# Editing an antibody against a Moraxella transcriptional regulator

The starting design is an antibody Fv whose heavy-chain and light-chain loops sit against a transcriptional regulator from Moraxella, possibly just one domain of it.

Target: MSQRKAIFDYLMTGQTLDNQKAYKLFNMFCLPQRVSDLRLIYGIPVQSCLINLPNGKRFSSYWLERDYIAKVKAGEIESVWGANLATP

Starting design: VH: EVQLVESGGGLVQPGGSLRLSCAASGFTFSEYIMNWVRQAPGKGLEWVANIHVDDDDKYYVDSVRGRFTISRDNAKNSLYLQMNSLRAEDTAVYYCARNFRGKGHPQLPVFGYWGQGTLVTVSS VL: DIQMTQSPSTLSASVGDRVTITCRASQSINKFLAWYQQKPRKAPKLLIYKASNLQSGVPSRFSGSGSGTEFTLTISSLQPDDFATYYCQQHRGLPLTFGGGTKVEIK

This is the structural model for those sequences.
């Protein structure tokens, strides 16, 4: 399973992803590049924002919109992995 | 102009190997999911394999899994199919095909561009 | 795997006839079905994707309809260039699968 598909499948659960989670879950070090691949090559509308912590640290958080997820699950939107996607 | 040109077909004995190539031009090869589709003489079409934008993301029809390897070289704009342990039922014309992409749309596993095909014959 | 069944396998028609070809899926594929035209010794040519979207450069006499499990390709007035074999292909799930083909012949 590719890193791009692993990220897509995770985001389809409705959960957010950041660099720390990507490392823990997928041993992945290049989440921003993989999100760029999803956006630019695969046309998947991954959302993001910069999160500012009280200690002055910042990180990017990524997600898919609930409406998009629902449409993919309903078969209204075909994803690049839609040919592999047997999502009920 | 998008062009896909297959090569490497020929006659091979059962259990033998062949490597097919597909030379791509007229588009940004590294951005496209590429496919192999085959057609046995006088028969219908069968999707064989695809490869996403790198070698980490590959999918195969069950009948070739473990015997065929799809790969790509983006620097050479080339798609490959290494076929091992060939069987008589692998006899077909093999086409290189590119996923369709409409303007402003994601790629679809629909084949808008095809090569001319290369014939593979597996026979004693 | 999603099995695609085309009917008829062969169809005889005259220039000017309305031709309808049917494709059925073994399970719902929503609207994710493509149609191809293939002439002897040539690669297939994409006609329609997502059941009803006409590919650029395809004559308007071709149309597609259907969703779920049953789909049709219609040629409203058959032209000499349309004598060929037609294939449907589901693009809902891997492995991608094609129908068995419908050969449209001169009556």
């Amino acid at each position: 399973m590719s890193q791009r598909k692993a990220i897509f499948d995770y985001l389809m659960t409705g959960q957010t992803l950041d660099n720390q989670k990507a490392y823990k879950l997928f041993n992945m070090f290049c989440l921003p590049q993989r999100v760029s691949d999803l956006r630019l090559i695969y046309g998947i509308p991954v959302q993001s924002c910069l999160i500012n912590l009280p200690n002055g640290k910042r990180f990017s958080s990524y997600w898919l919109e609930r409406d998009y997820i629902a449409k993919v699950k309903a078969g209204e939107i075909e994803s690049v992995w839609g040919a592999n996607l047997a999502t009920p | 102009e998008v062009q896909l040109v297959e090569s490497g077909g020929g006659l091979v004995q059962p259990g033998g190997s062949l490597r097919l190539s597909c030379a791509a031009s007229g588009f940004t090869f590294s951005e496209y999911i590429m496919n192999w589709v085959r057609q046995a003489p006088g028969k219908g079409l069968e999707w064989v394999a695809n490869i996403h934008v790198d070698d980490d993301d590959k999918y195969y029809v069950d009948s070739v899994r473990g015997r065929f390897t799809i790969s790509r070289d983006n620097a050479k704009n080339s798609l490959y199919l290494q076929m091992n342990s060939l069987r008589a039922e692998d006899t077909a014309v093999y086409y290189c095909a590119r996923n369709f992409r409409g303007k402003g749309h994601p790629q679809l596993p629909v084949f808008g561009y095809w090569g001319q095909g290369t014939l593979v014959t597996v026979s004693s | 795997d999603i099995q695609m069944t085309q009917s008829p396998s062969t169809l005889s028609a005259s220039v000017g006839d309305r031709v309808t070809i049917t494709c059925r899926a073994s399970q719902s594929i929503n609207k994710f079905l493509a149609w191809y035209q293939q002439k002897p010794r040539k690669a297939p040519k994409l006609l329609i994707y997502k059941a009803s979207n006409l590919q650029s450069g395809v004559p308007s006499r071709f149309s597609g309809s259907g969703s779920g499990t049953e789909f049709t390709l219609t040629i409203s007035s058959l032209q000499p260039d349309d004598f060929a074999t037609y294939y449907c292909q589901q693009h809902r799930g891997l492995p991608l699968t094609f129908g068995g083909g419908t050969k449209v012949e001169i009556k």

Residues are numbered sequentially along each chain, not by an antibody convention. Heavy-chain CDR-H2 meets target S2, R4, I41, Y42 and W81, while CDR-H3 and the light chain gather around target E78 in a loop.

All structures and binding outcomes here are predictions, with no experiment behind them. Each trial edits the best design so far, called the template.

## Trial 1

Q: Heavy-chain D57 hydrogen-bonds to target S2 and W81. Light-chain R92 makes a backbone hydrogen bond with target A83, and neighboring G93 grazes target G82, A83 and N84. What follows from heavy-chain D57->E with light-chain R92->P/G93->T?

A: Computed binding goes down, and no reliable pose emerges. Proline lacks a backbone NH and restricts the loop, which might disturb the bond to A83, but this trial cannot separate the edits.

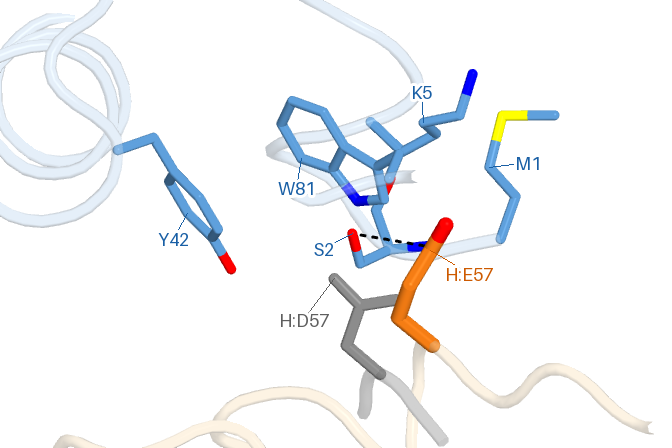
Heavy-chain D57->E near target S2, Y42 and W81, with the old side chain gray, the new one orange and target residues blue. Each close-up shows one of several predicted models, with close polar atoms joined by dashes; the description keeps to bonds found in a majority of the models.

## Trial 2

Q: Heavy-chain R101 hydrogen-bonds to the backbone of target L40, and light-chain F32 rests against target G75 and E78. How does heavy-chain R101->I with light-chain F32->M fare?

A: It underperforms in silico, with its placement uncertain. Isoleucine has no side-chain hydrogen-bond donor and methionine has no flat ring; either loss could matter.

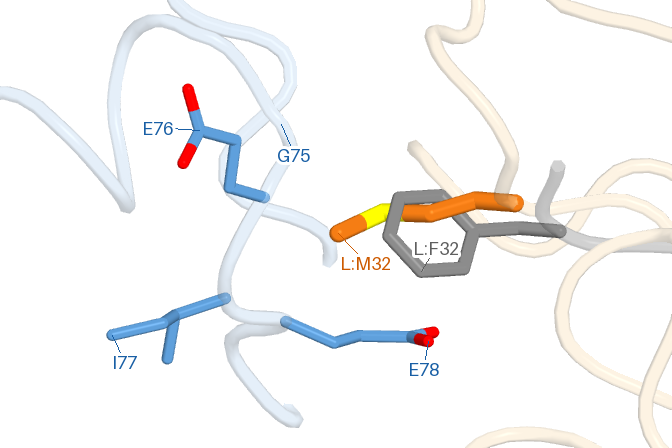
Light-chain F32->M beside target G75, E76, I77 and E78.

## Trial 3

Q: Heavy-chain P109, in CDR-H3, lies against target E78. What does P109->L do?

A: It scores level with the template, which stays. Leucine keeps the packing and adds a backbone hydrogen bond to E78. The pose shifts, however: heavy-chain D57 gains a salt bridge to target R4, while heavy-chain I33 loses target V80 and R101 loses target L40. Gains and losses seem to cancel.

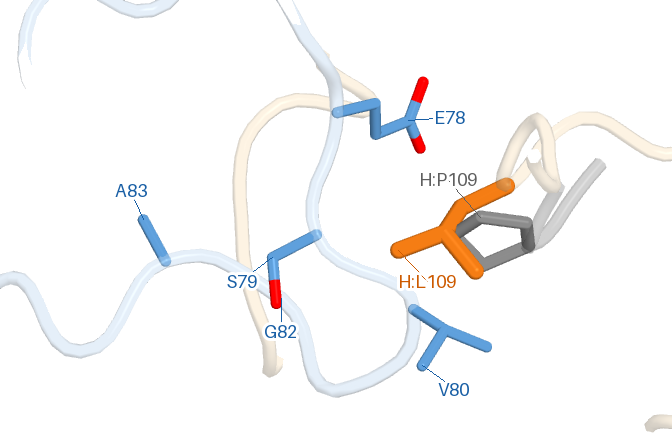
Heavy-chain P109->L with target E78, S79 and V80.

## Trial 4

Q: Heavy-chain D57 hydrogen-bonds to target S2 and W81. What happens with D57->N?

A: The variant is predicted to bind far worse and finds no dependable pose. Asparagine is nearly the same size but neutral, suggesting that the carboxylate matters near the target's basic N-terminal region.

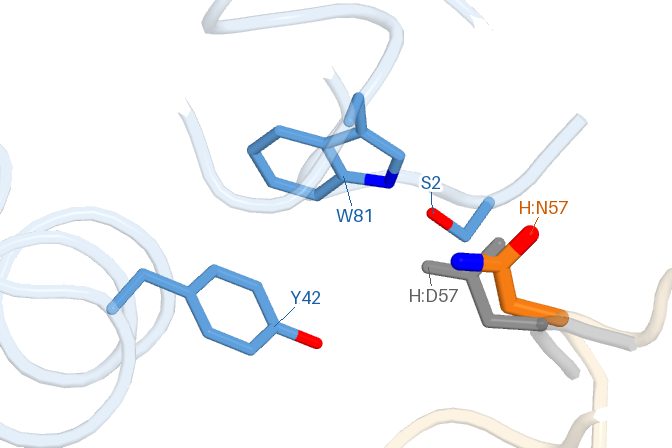
Heavy-chain D57->N, laid onto the earlier design's pose, with target S2, Y42 and W81.

## Trial 5

Q: Light-chain N30 hydrogen-bonds to the backbone of target G75, F32 contacts target G75 and E78, and G93 skims target G82 to N84. What about N30->A/F32->I/G93->S?

A: This scores below the template, and the model cannot place it confidently. Both variants lacking the F32 ring have now fallen short, though each carries other edits that could be responsible.

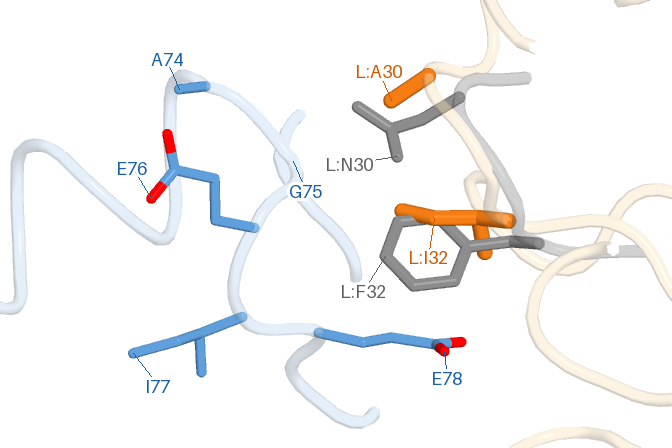
Light-chain N30->A/F32->I near target G75, I77 and E78.

## Trial 6

Q: In CDR-L3, light-chain H91 both touches and hydrogen-bonds to target E78. How does H91->N compare?

A: Computed binding goes down, leaving the pose in doubt. Asparagine can donate a hydrogen bond, but probably lacks the reach and ring surface that histidine offers the glutamate.

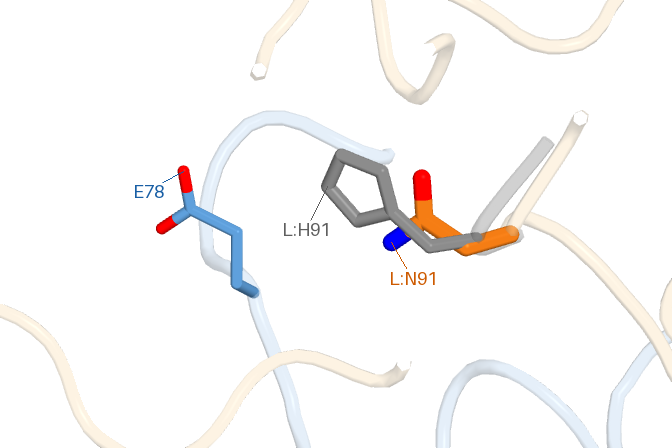
Light-chain H91->N beside target E78.

## Trial 7

Q: Light-chain G93 only brushes target G82, A83 and N84. What comes of G93->V?

A: Predicted binding is about unchanged, and the template stays. Valine merely grazes G82, so this peripheral position appears to accept a small branched side chain without benefiting.

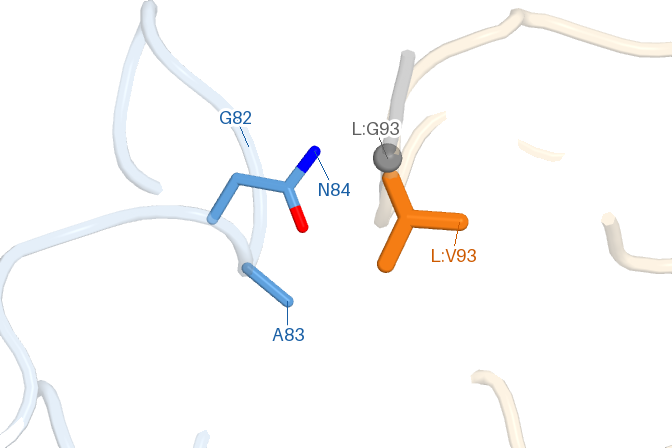
Light-chain G93->V near target G82, A83 and N84.

## Trial 8

Q: Heavy-chain D57 hydrogen-bonds to target S2 and W81. What does D57->E do by itself?

A: It performs on a par with the template in silico and is not carried forward. Glutamate keeps both hydrogen bonds and adds packing against W81. Alongside trial 4, this suggests that charge matters more than length. It also points to the light-chain edits as the likelier problem in trial 1.

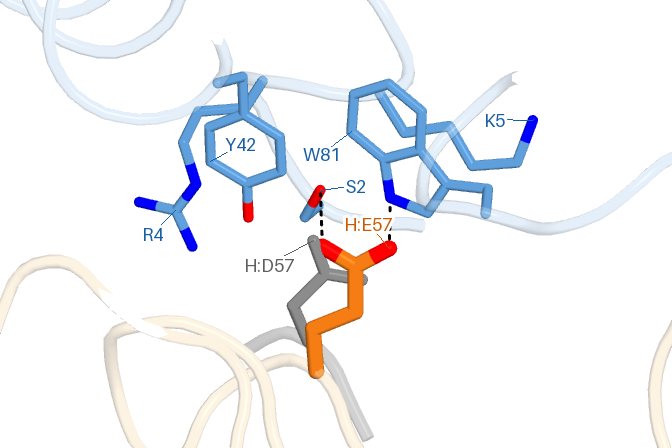
Heavy-chain D57->E with target S2, R4, K5 and W81.

## Trial 9

Q: Heavy-chain I33, in CDR-H1, sits against target V80, and light-chain L94 just reaches target N84. How does heavy-chain I33->S with light-chain L94->I fare?

A: It scores far below the template, without a trustworthy pose. Serine gives up hydrophobic bulk, a plausible cause. Yet trial 3 loses the V80 contact at no net cost, and the light-chain edit may contribute.

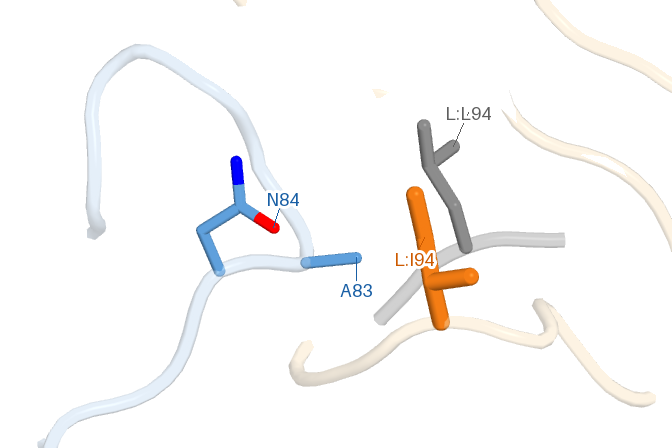
Light-chain L94->I near target A83 and N84.

## Trial 10

Q: Heavy-chain P106, in CDR-H3, makes glancing contact with target Y42 and G43. What follows from P106->S?

A: Computed binding holds steady, so the template is kept. Serine touches the same residues just as lightly, implying that proline's rigidity is dispensable here.

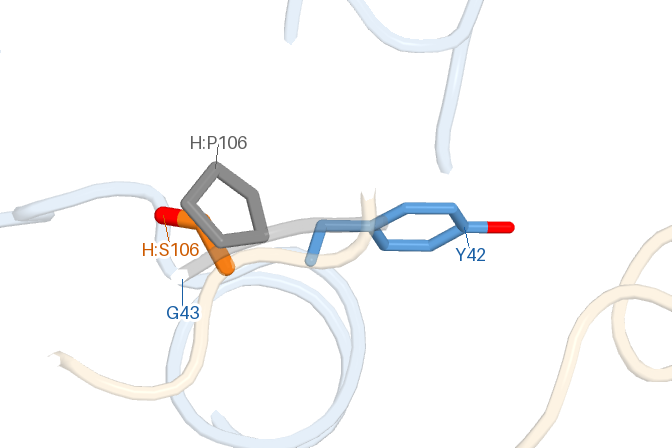
Heavy-chain P106->S near target Y42 and G43.

## Trial 11

Q: Heavy-chain H52, in CDR-H2, lies against target Y42 and W81 and hydrogen-bonds to Y42. What does H52->L do?

A: The design is predicted to bind much worse, and no convincing pose is found. Leucine removes both a hydrogen bond and a flat ring, which may suit these aromatic neighbors better than a branched side chain does.

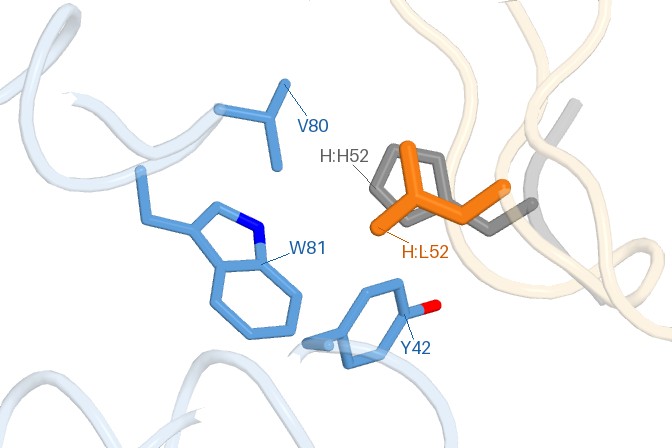
Heavy-chain H52->L with target Y42, V80 and W81.

## Trial 12

Q: Heavy-chain H52 contacts target Y42 and W81, P106 brushes target Y42 and G43, and P109 rests on target E78. What about H52->F/P106->R/P109->K?

A: Computed binding goes up sharply, and this becomes the template. F52 packs against target Y42, V80 and W81 without the old hydrogen bond. K109 forms a salt bridge and a backbone hydrogen bond with E78, and also bonds to the backbone of target S79 and V80. R106 remains peripheral.

Aromatic packing and charge pairing plausibly outweigh the lost heavy-chain I33 and R101 contacts, though no single edit can take the credit.

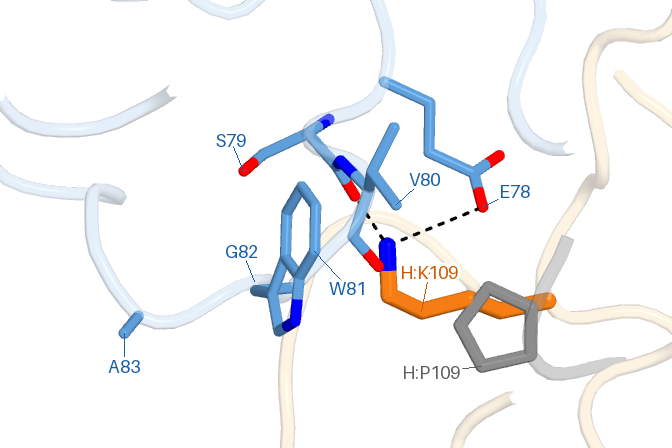
Heavy-chain P109->K with target E78, S79 and V80.

## Trial 13

Q: Heavy-chain V53 touches target R4, I41 and Y42, and D54 forms a salt bridge with R4. Light-chain G93 skims target G82 and L85. How does heavy-chain V53->M/D54->Q with light-chain G93->Y compare?

A: It underperforms badly in silico, and its pose is unresolved. The larger side chains may crowd the interface, and the salt bridge is given up, but the cause is not isolated.

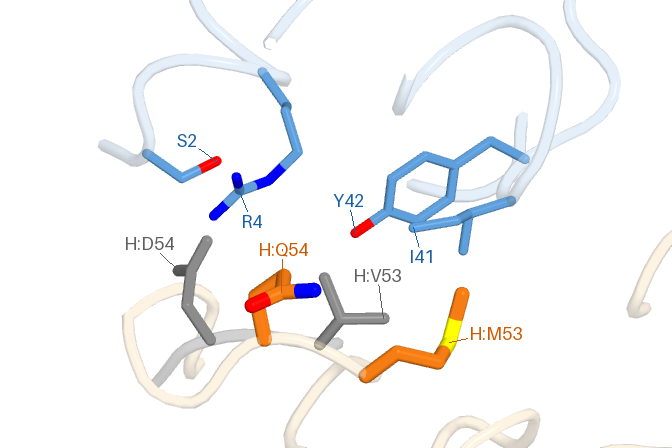
Heavy-chain V53->M/D54->Q near target R4, I41 and Y42.

## Trial 14

Q: Light-chain L94 now makes only faint contact with target W81 and G82. What happens with L94->Y?

A: It scores above the template and replaces it. Tyrosine packs against W81 and hydrogen-bonds to the backbone of target V80, while heavy-chain I33 regains V80. A longer, aromatic side chain with a polar tip seems to reach what leucine could not.

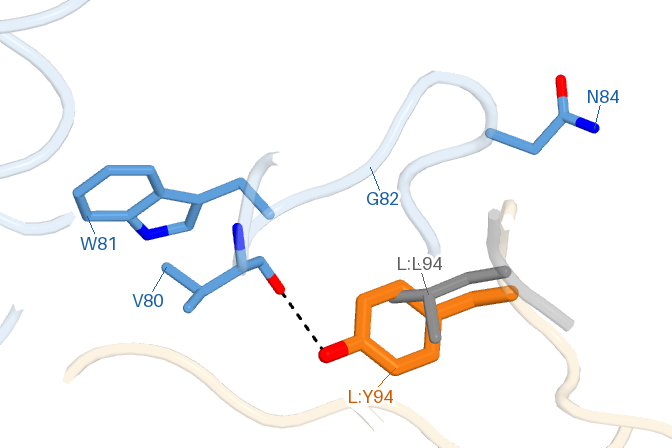
Light-chain L94->Y with target V80, W81 and G82.

## Trial 15

Q: Heavy-chain D57 hydrogen-bonds to target W81 and to both the side chain and backbone of target S2. What does D57->L do?

A: Computed binding goes down steeply. Leucine forms none of those bonds and only grazes target K5 and W81, and heavy-chain I33 loses target V80. The results at this position all fit a need for an acidic side chain.

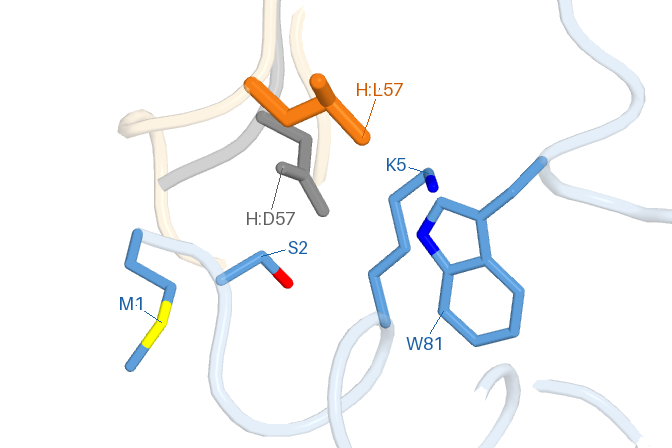
Heavy-chain D57->L near target S2, K5 and W81.

## Trial 16

Q: Heavy-chain Y32 has no consistent target contact, while D54 touches target R4 and forms a salt bridge with it. What comes of Y32->I/D54->F?

A: The variant outperforms the template in silico and takes its place. F54 lies against target R4, D37 and I41, whereas I32 still makes no lasting contact. Heavy-chain E31 gains packing on I41, and R101 recovers its bond to target L40. Broader packing may more than repay D54's salt bridge, though an indirect effect of I32 remains possible.

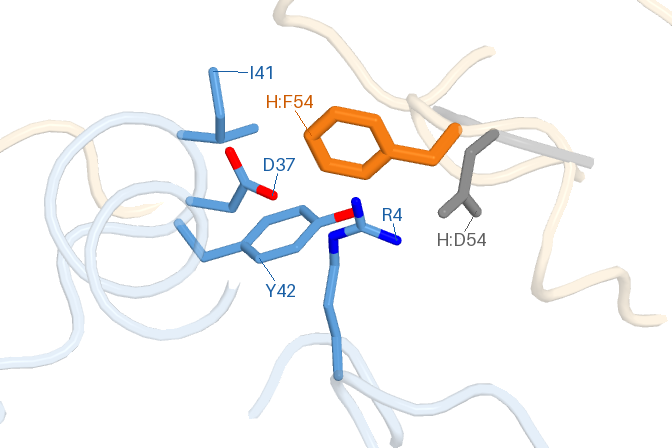
Heavy-chain D54->F with target R4, D37 and I41.

## Trial 17

Q: Heavy-chain F52 contacts target Y42, V80 and W81, while K109 pairs with target E78 and bonds to the S79 backbone. How does F52->L/K109->R fare?

A: It is predicted to bind worse. Arginine reproduces lysine's contacts, but leucine loses Y42. Heavy-chain D56 also loses a salt bridge to target R4, although V53 and F54 gain backbone bonds to Y42. The missing ring is the likelier cause, in keeping with trial 11.

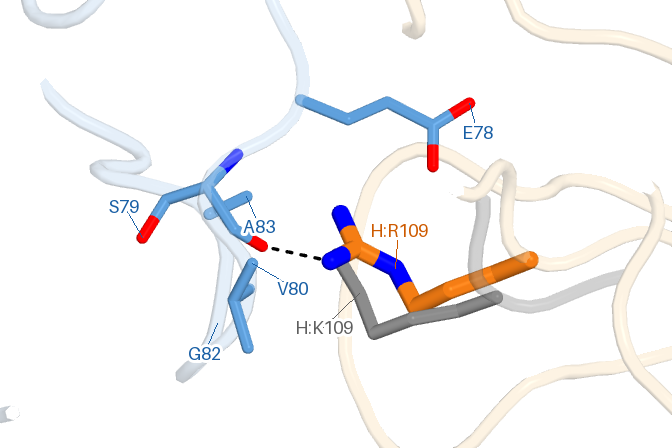
Heavy-chain K109->R with target E78, S79 and V80.

## Trial 18

Q: Heavy-chain F52 rests against target Y42, V80 and W81, and F54 against target R4, D37 and I41. What follows from F52->L/F54->D?

A: This scores below the template. L52 keeps the same partners this time. D54 restores its salt bridge to R4 but gives up D37 and I41, while heavy-chain D56 loses its own bridge to R4. The acids may simply trade places as aromatic surface is lost, though the two edits cannot be disentangled.

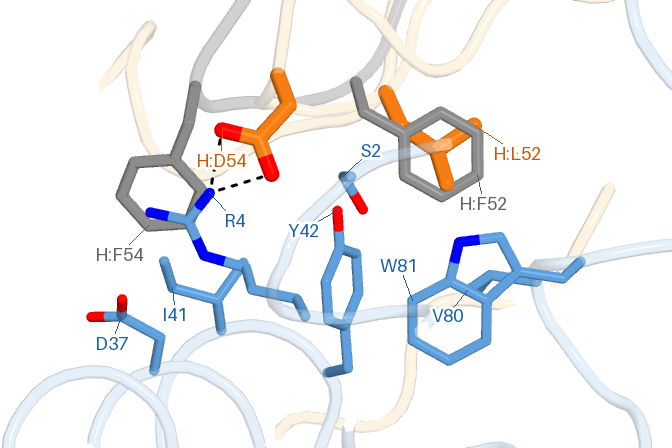
Heavy-chain F52->L/F54->D with target R4, D37, I41, Y42, V80 and W81.

## What this target wants

The best design comes from trial 16 and carries heavy-chain Y32->I/H52->F/D54->F/P106->R/P109->K and light-chain L94->Y. It is predicted to bind far better than the start, with a confidently modelled interface.

Final design: VH: EVQLVESGGGLVQPGGSLRLSCAASGFTFSEIIMNWVRQAPGKGLEWVANIFVFDDDKYYVDSVRGRFTISRDNAKNSLYLQMNSLRAEDTAVYYCARNFRGKGHRQLKVFGYWGQGTLVTVSS VL: DIQMTQSPSTLSASVGDRVTITCRASQSINKFLAWYQQKPRKAPKLLIYKASNLQSGVPSRFSGSGSGTEFTLTISSLQPDDFATYYCQQHRGYPLTFGGGTKVEIK

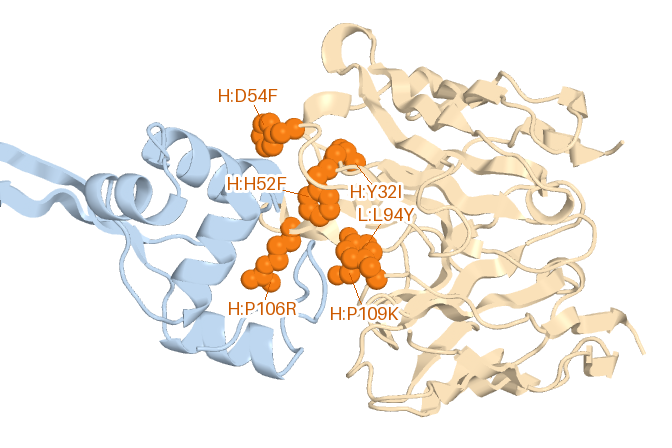
The whole final complex, with the target pale blue, the binder pale orange and side chains that differ from the start as orange spheres.

The predictions favor aromatic rings around target Y42, V80 and W81, supplied by heavy-chain F52 and light-chain Y94, and another at heavy-chain 54 against target R4, D37 and I41. They favor an acid at heavy-chain 57 for target S2 and W81, with heavy-chain D56 pairing with R4. Target E78 appears best served by a positive side chain at heavy-chain 109 together with light-chain H91. The support for heavy-chain 52, 54 and 109 comes partly or wholly from combined edits.

Heavy-chain 106 and light-chain 93 tolerate the modest single edits tried. The predictions argue against neutral replacements at heavy-chain 57, leucine at heavy-chain 52 and asparagine at light-chain 91. More tentatively, they favor keeping hydrophobic heavy-chain I33, the light-chain F32 ring and the backbone bond from light-chain R92 to target A83.